# Mutating a nanobody against a clostridial eL8/eL30/eS12/Gadd45 domain

The target was a ribosomal protein eL8/eL30/eS12/Gadd45 domain-containing protein from Clostridia.

Target sequence: MDKFLNFLGLTKRAGKLLEGYNKCEEEMKRSKIYLFIFSNSISNRSKDKFVKYCEQYDIPYIDNFSKEELGYSVGRCEINILGVTDENMAEKLLSYSNNN

Starting nanobody, numbered sequentially along the chain: QVQLQESGGGLVQAGGSLRLSCAASGRTSGNFLMGWYRQAPGKEREFVATILWTGSTNYADSVKGRFTISRDNAKNTVYLQMNSLKPEDTAVYYCAAFGRRLTGIGTQPPSEVDYWGQGTQVTVSS

The predicted pose of the binder on its target:
């Protein structure tokens, strides 16, 4: 999994990563988000709006990382929600999540 | 709701080949990961292969190099080309689809599958 988390850091450095509930909520009204990443500890209440959005617009999401793993990959202590705003980078992240 | 229908199963000699197809119907636009599982008599259903919408694939070690998963997104169909078949490959093969939630890395256990097909029998004679 190091490849996924390392590439998440690259996604941030490229300016293609939305970090946190408020940023994701604000930006999903303005532009296309290609992948959501939730921590495995995010509350259902916090997650619900984004999952409904994903269902409506056929956006994939993953939710199997801890908030600490996600946070560390982007230079934070923890984070519960990330959004990827670049299609090619989202596809790369998805490919790393599928490989064994 | 997604419905899956497998076809292409049958009887084949060891060393032979078969190609399975799985047609998806219903609301298929959100099926980002699809795959094949198999269940031999008296055994638990096991992972065979998965494929993402983007074409990225994952295989069980027992089938690597012999089986190839592919998909045609326009037809909402996924395929399993099975070459160099062995008697040990005898099983009911099930098509599987996953919703927009993807469970992460590596092999997807059967408990993570959102939609199952009815299954198609593959029998490999020695």
């Amino acid at each position: 999994m190091d490849k996924f988390l390392n590439f998440l850091g690259l996604t941030k450095r490229a300016g293609k990563l939305l970090e946190g509930y408020n940023k994701c909520e604000e930006e999903m009204k303005r532009s296309k988000i290609y992948l959501f990443i939730f921590s495995n500890s995010i509350s259902n209440r916090s997650k619900d709006k984004f999952v409904k959005y994903c269902e409506q617009y056929d956006i994939p999401y993953i939710d199997n990382f801890s908030k600490e793993e996600l946070g560390y990959s982007v230079g934070r202590c923890e984070i519960n929600i990330l959004g990827v705003t670049d299609e090619n980078m989202a596809e790369k992240l998805l490919s790393y999540s599928n490989n064994n | 709701q997604v419905q899956l229908q497998e076809s292409g199963g049958g009887l084949v000699q060891a060393g032979g080949s078969l190609r399975l197809s799985c047609a998806a119907s219903g609301r298929t636009s959100g099926n980002f990961l699809m795959g094949w599982y198999r269940q031999a008599p008296g055994k638990e259903r096991e992972f065979v292969a998965t494929i993402l919408w983007t074409g990225s694939t994952n295989y069980a070690d027992s089938v690597k190099g012999r089986f190839t998963i592919s998909r045609d997104n326009a037809k909402n169909t996924v395929y399993l080309q099975m070459n160099s078949l062995k008697p040990e490959d005898t099983a009911v093969y099930y098509c599987a689809a996953f919703g927009r939630r993807l469970t992460g890395i590596g092999t997807q256990p059967p408990s993570e599958v959102d939609y199952w097909g009815q299954g198609t029998q593959v029998t490999v004679s020695s």

All structures and binding outcomes here are predictions, with no experimental measurements behind them.

## CDR3 at the end of a target helix

The predicted binding outcome for Arg100 to Ile, compared with the starting nanobody, was a large gain. This CDR3 arginine had formed a salt bridge with target Asp58 and lain against Glu55, Ile59 and Tyr61. Isoleucine gave up the bridge and traded target Ile59 for Cys54, keeping the other packing and the backbone hydrogen bond to Tyr61. A compact, uncharged side chain may have fitted here better than a long, flexible one. This mutant became the baseline, the design on which further mutations were made.

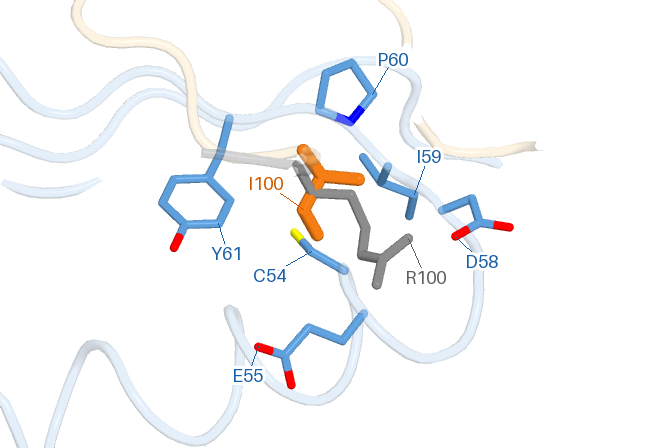
Arg100 to Ile, with the old side chain gray, the new one orange, and target residues including Cys54, Asp58 and Tyr61 blue. Throughout, dashed lines are the polar contacts of just the one model drawn; a bond that most other predictions lack is treated as absent in the text.

## The loops facing the target's last helix and Pro60

With Leu52 to Tyr, Ser56 to Arg and Ile105 to Val, predicted binding was far looser than the baseline's. In CDR2, Leu52 had rested on target Leu94 and Asn98, and Ser56 had hydrogen-bonded to Ser95 and Asn98. In CDR3, Ile105 had touched target Phe4, Phe65 and Ser97. The mutant could not be placed reliably, so crowding in CDR2 and thinner packing in CDR3 were only possibilities.

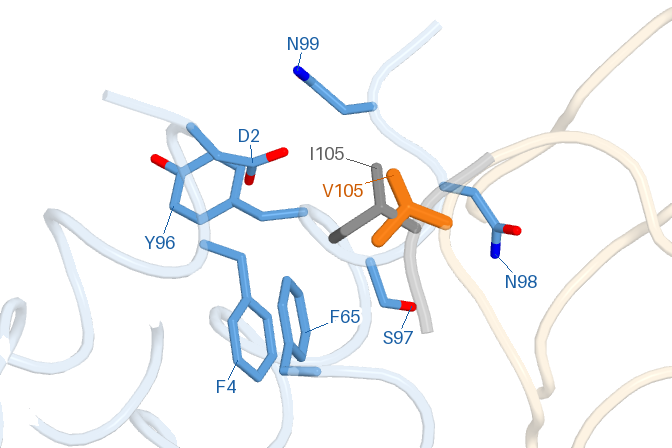
Ile105 to Val beside target Phe4, Phe65 and Ser97.

Phe32 to Leu left the nanobody a weaker predicted binder. The CDR1 ring had covered target Asp58 and Pro60, whereas leucine reached only Pro60. Binder Arg27 also lost its salt bridge to target Asp58 and its hydrogen bond to the Glu55 backbone, and binder Trp53 came off target Leu94. The broad ring probably helped seat the surrounding loops.

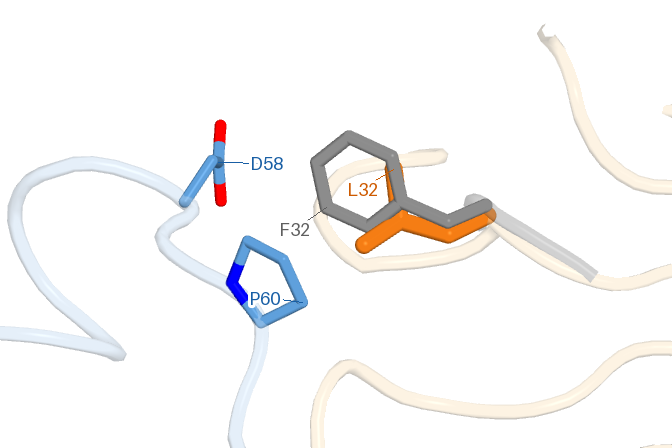
Phe32 to Leu beside target Asp58 and Pro60.

Ser56 to Ile, when placed in the baseline, shifted predicted binding unfavorably. Isoleucine still touched target Ser95 but had no hydroxyl to hydrogen-bond with it, and the backbone bond to target Asn98 disappeared too. Binder Thr50 and Asn58 each lost a contact with that same asparagine, suggesting that the greasy branch disturbed a small polar network.

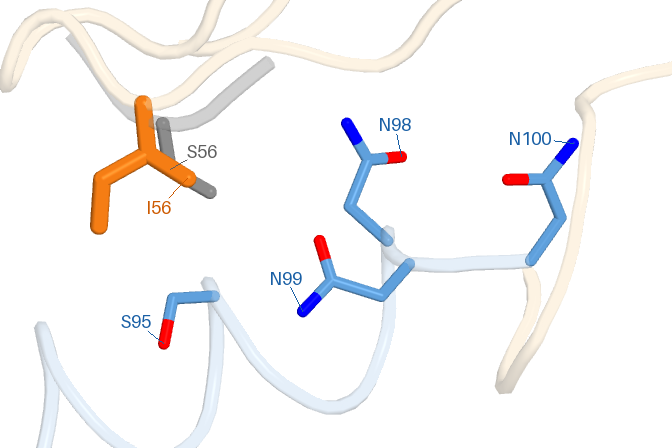
Ser56 to Ile near target Ser95 and Asn98.

Against the baseline, the computed outcome for Ile105 to Leu was a wash. Leucine left target Phe4 and Phe65 and only grazed Asn64, Ser97 and Asn100. Binder Trp53 lost target Leu94, while binder Ser56 gained a hydrogen bond to target Asn99, which may have compensated. The baseline kept its isoleucine.

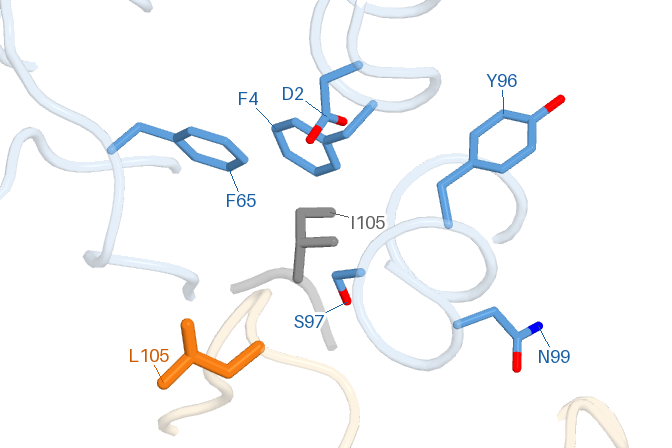
Ile105 to Leu with target Phe4, Phe65 and Ser97.

The mutant carrying Leu52 to Met, Ser56 to Thr and Thr57 to Tyr was predicted to bind more loosely than the baseline. Methionine preserved the packing against target Leu94 and Asn98, and position 57 stayed peripheral. Threonine, despite its hydroxyl, made neither of Ser56's hydrogen bonds, and binder Asn58 stopped packing against target Asn98. Those losses were a plausible cause, though no mutation was isolated.

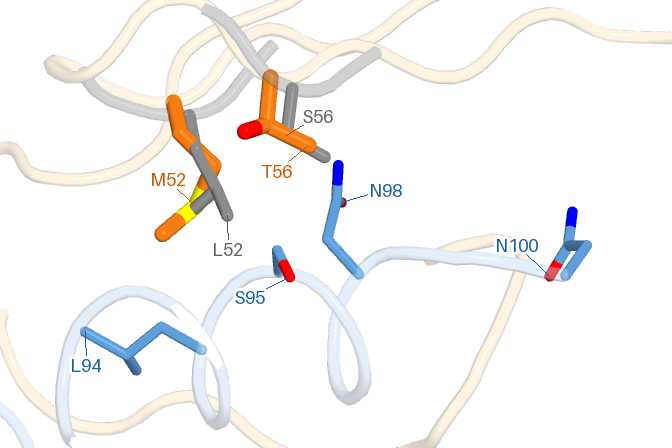
Leu52 to Met and Ser56 to Thr near target Leu94, Ser95 and Asn98.

Thr54 to Ser made the nanobody a much weaker binder in the prediction. Serine still met target Glu91, but binder Trp53 lost target Leu94 and binder Ser56 lost its backbone bond to target Asn98. Threonine's branch may have steadied CDR2, although the local contact did not explain so large a cost for one methyl group.

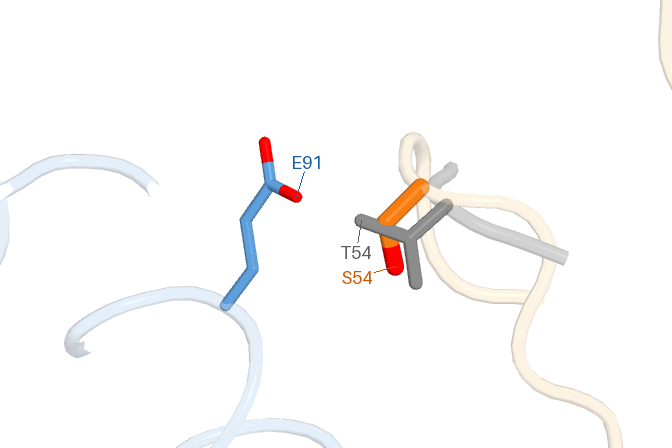
Thr54 to Ser beside target Glu91.

## Around target Tyr61 to Asn64

Putting Leu102 to Arg, Gly104 to Ala and Gln108 to Pro into the baseline shifted modelled binding sharply for the worse. Leu102 had paired backbones with target Tyr61, Gly104 had skimmed target Ile62, Asn64 and Ser97, and Gln108 had lacked a consistent partner. No dependable complex emerged, so the effects of added charge and a stiffer loop could not be separated.

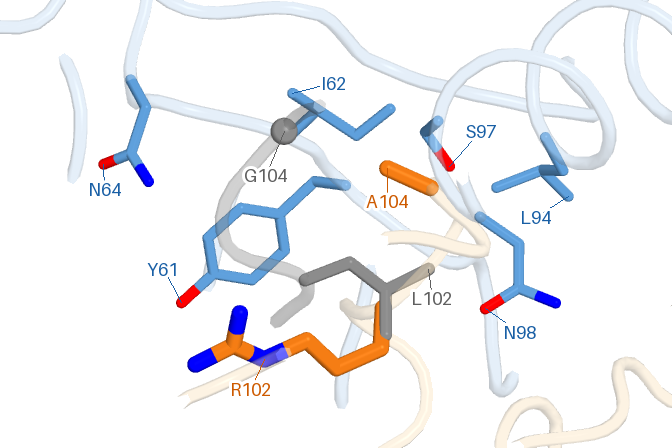
Leu102 to Arg and Gly104 to Ala, overlaid on the baseline pose, near target Tyr61, Ile62 and Leu94.

The predicted result of Gly30 to His, Thr57 to Gln and Arg101 to Ile was a large loss against the baseline. The first two positions had only brushed the target, but Arg101 had lain against target Tyr61 and formed a salt bridge with Asp63. Losing that bridge was the obvious suspect, although the mutant's placement was too uncertain to show new contacts.

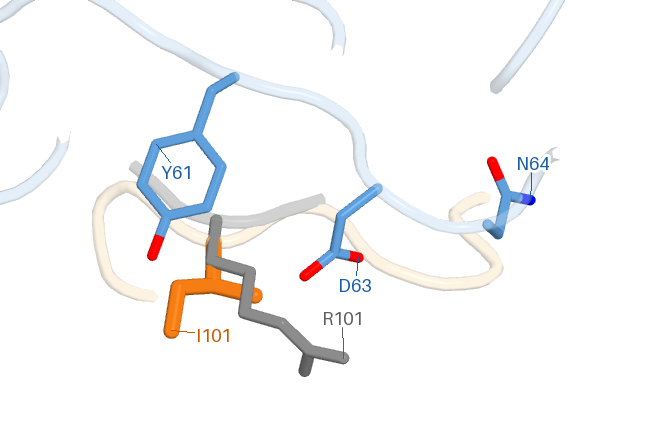
Arg101 to Ile near target Tyr61, Asp63 and Asn64.

Arg101 to Leu alone gave far looser predicted binding than the baseline. No convincing bound arrangement was found, and this time a single mutation was responsible. Leucine removed a possible repulsion from nearby target Lys47, but a polar link to target Asp63 apparently mattered much more.

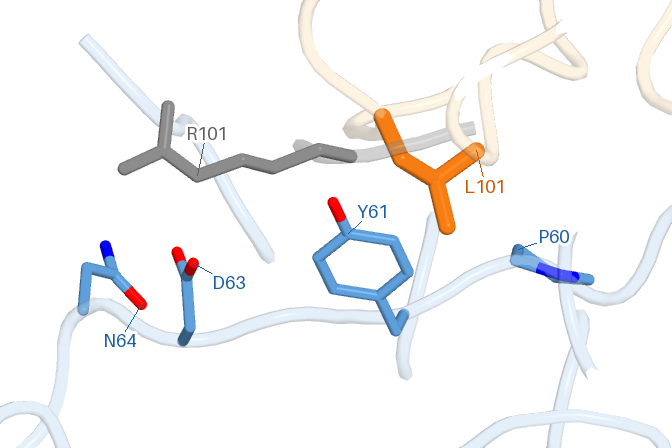
Arg101 to Leu with target Pro60, Tyr61 and Asp63.

Arg27 to Lys, Asn58 to His and Arg101 to Tyr left a much weaker predicted binder. The original residues had held target Glu55 and Asp58, Asn98, and Tyr61 and Asp63, respectively, so polar contacts in all three loops were altered together. The new geometry was unresolved, but tyrosine could not have supplied arginine's charge.

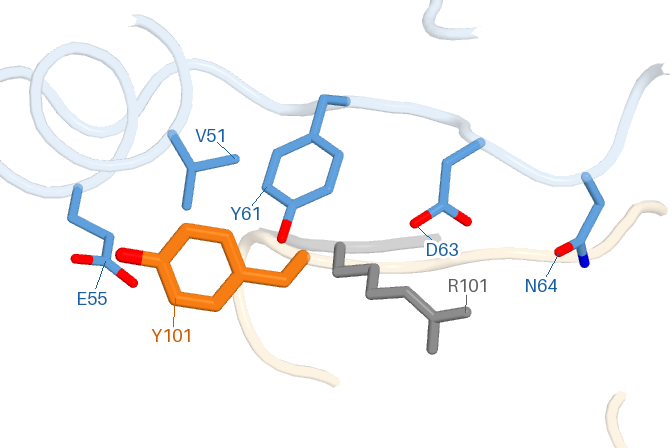
Arg101 to Tyr, overlaid on the baseline pose, near target Glu55, Tyr61 and Asp63.

Introduced into the baseline, Leu33 to Ser, Thr57 to Leu and Ile100 to Met lowered expected binding steeply. Leu33 and Thr57 had been at the fringe of target Asn98, while Ile100 had nestled among target Cys54, Glu55, Asp58 and Tyr61. A long side chain at 100 may again have fitted poorly, but there was no trustworthy structure to check.

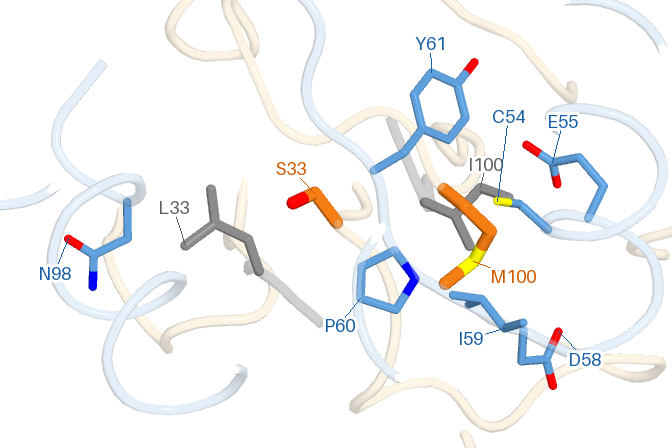
Ile100 to Met and Leu33 to Ser with target Cys54, Tyr61 and Asn98.

For Arg101 to Leu, Gly104 to Trp and Gly106 to Asn, the computed outcome was a heavy loss relative to the baseline. Gly104 had lain lightly on the target, and Gly106 had shared a backbone hydrogen bond with target Ser97. The mutant had no well-defined binding mode. Since Arg101 to Leu was already damaging alone, this said little about the glycines.

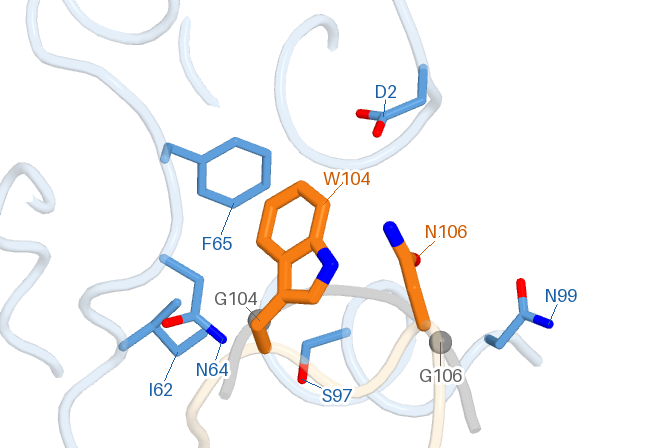
Gly104 to Trp and Gly106 to Asn, overlaid on the baseline pose, near target Asn64, Phe65 and Ser97.

With Thr103 to Leu, the nanobody was predicted to bind far more loosely than the baseline. Threonine's backbone had hydrogen-bonded to target Asn64, whereas leucine made only glancing contact with target Asp63, Asn64 and Ser97. The larger side chain may have displaced the loop without adding useful packing.

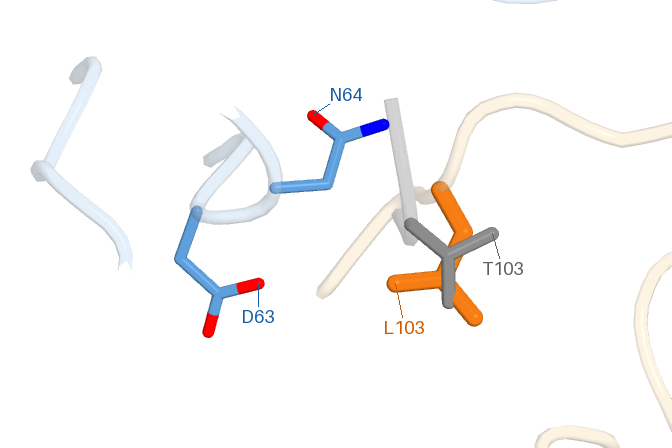
Thr103 to Leu beside target Asp63 and Asn64.

## Around target Ser97 and Asn98

Ile51 to Ala, Thr57 to Ala and Asn58 to Asp produced a weaker predicted binder. Both alanines lost faint contacts with target Asn98. The new aspartate hydrogen-bonded to that residue and touched target Asn99, but the old bond to the Asn98 backbone was gone, as was the one between binder Thr103 and target Asn64. No single mutation could be blamed.

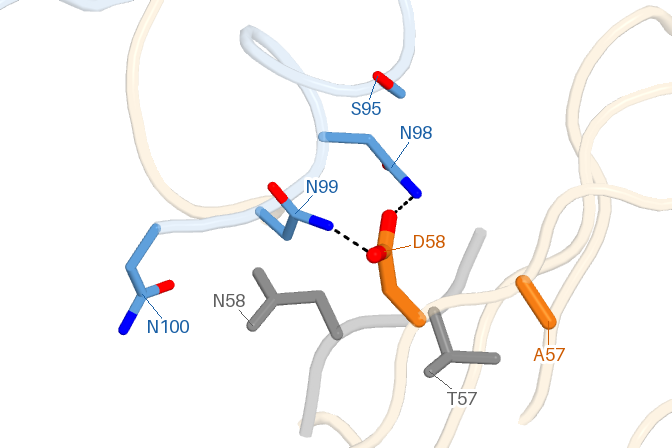
Asn58 to Asp and Thr57 to Ala near target Asn98 and Asn99.

Leu52 to Ala, Gly104 to Glu and Ile105 to Leu, added to the baseline, cut predicted binding severely. The complex could not be modelled with confidence. Because Ile105 to Leu had been neutral alone, suspicion fell on lost packing against target Leu94 and Asn98, or on a charged side chain where glycine had had none.

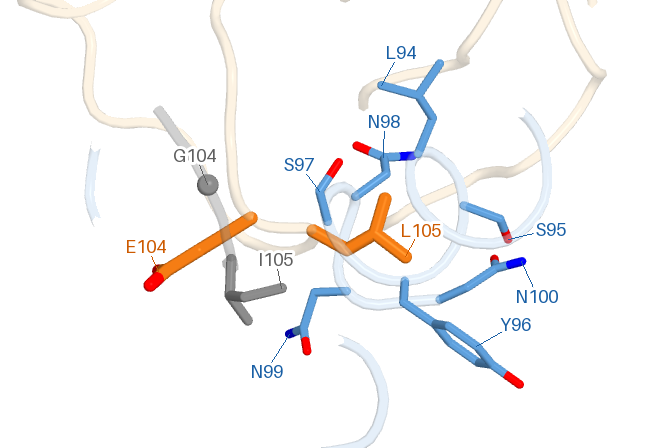
Ile105 to Leu and Gly104 to Glu, overlaid on the baseline pose, along target Leu94 through Asn100.

## CDR3 across target Cys54 to Asp63

Compared with the baseline, Ser56 to Val, Ile100 to Gly and Gly106 to Phe amounted to a large predicted loss. They removed the hydroxyl facing target Ser95, stripped away the side chain between target Cys54 and Tyr61, and added bulk where the backbone had met target Ser97. Any could have hurt, and no reliable placement emerged to distinguish them.

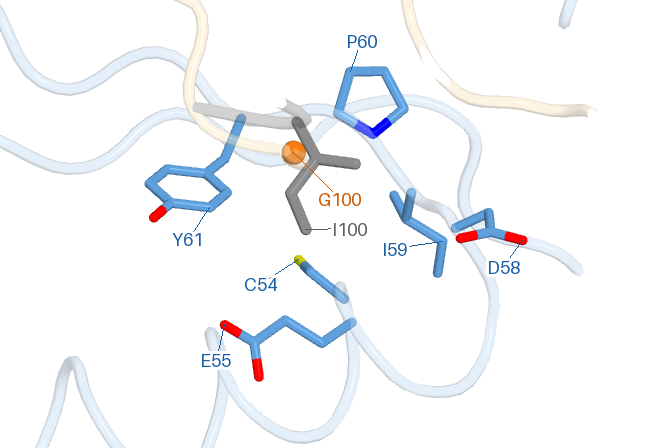
Ile100 to Gly among target Cys54, Glu55, Asp58 and Tyr61.

The Arg101 to His mutant came out looser than the baseline in predicted binding. Histidine kept the packing against target Tyr61 and Asp63 but replaced the salt bridge with a hydrogen bond, and binder Thr103 lost its bond to target Asn64. The penalty was milder than leucine's, consistent with a mostly neutral polar group partly standing in for a positive charge.

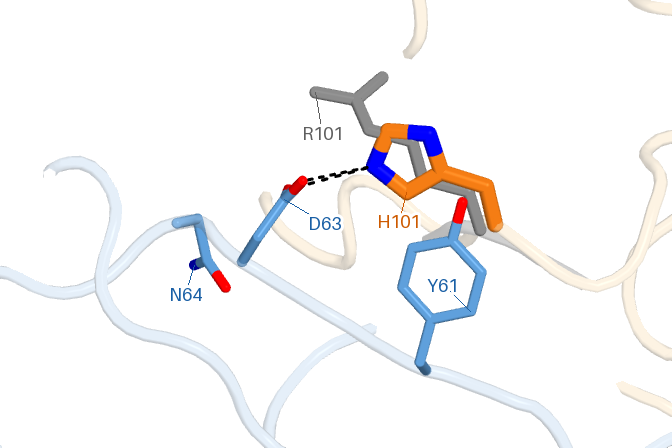
Arg101 to His beside target Tyr61, Asp63 and Asn64.

Ile100 to Asn, Arg101 to Lys and Thr103 to Pro left the nanobody a stronger predicted binder. The new asparagine hydrogen-bonded to the backbones of target Cys54 and Ile59 and retained the main-chain pairing with Tyr61. Helix ends often expose backbone groups that a short amide can satisfy. Lysine kept the salt bridge to target Asp63 without arginine's close approach to Lys47.

Proline only brushed target Ile62 and Ser97 and gave up the bond to Asn64, while binder Gly106 lost its bond to target Ser97. However, binder Leu102 now packed against target Pro60 and Leu94, and binder Phe32 reached target Ile59. Proline may have stiffened the loop in a useful shape, but the credit belonged to the three mutations together, and all were kept.

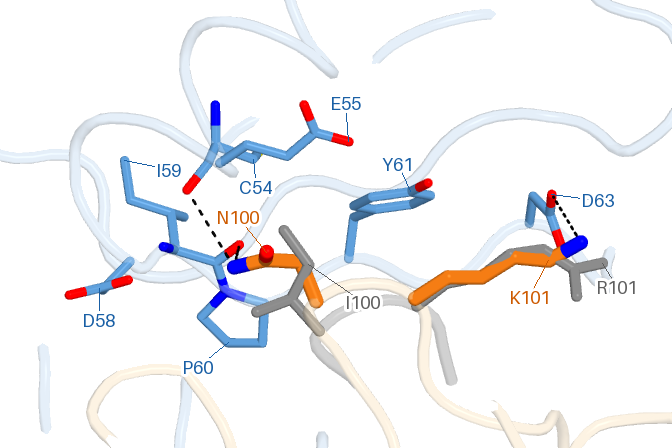
Ile100 to Asn and Arg101 to Lys with target Cys54, Ile59, Tyr61 and Asp63.

## The whole interface

The best design overall carried Arg100 to Asn, Arg101 to Lys and Thr103 to Pro. It was predicted to bind far better than the starting nanobody, through a confidently modelled interface.

Final sequence: QVQLQESGGGLVQAGGSLRLSCAASGRTSGNFLMGWYRQAPGKEREFVATILWTGSTNYADSVKGRFTISRDNAKNTVYLQMNSLKPEDTAVYYCAAFGNKLPGIGTQPPSEVDYWGQGTQVTVSS

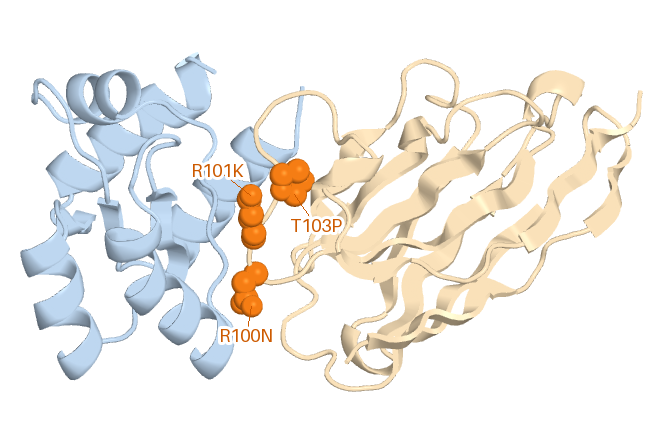
The final complex, with the target pale blue, the binder pale orange and the side chains that differ from the start as orange spheres.

The predictions favored a CDR3 that paired its backbone with target Tyr61 through positions 100 and 102. Position 100 did best with a compact, uncharged side chain: isoleucine or, in the final combination, an asparagine bonding to the target backbone. Position 101 called for a positive charge facing target Asp63. Binder Leu102 supplied hydrophobic packing against target Pro60 and Leu94, and binder Ile105 against target Phe4 and Phe65, though leucine was tolerated at 105.

In CDR1, the favored design kept Phe32 over target Asp58 to Pro60, with binder Arg27 and Ser29 holding that aspartate. In CDR2, Leu52, Trp53 and Thr54 covered the target helix from Glu91 to Asn98, while binder Thr50 and Asn58 hydrogen-bonded to target Asn98.

The predictions argued against a hydrophobic residue or histidine at binder position 101, leucine at 32 or 103, serine at 54 and isoleucine at 56. Mutants that replaced Gly104 or Gly106 also fared badly, but always carried other mutations, so the case for keeping those glycines was less certain.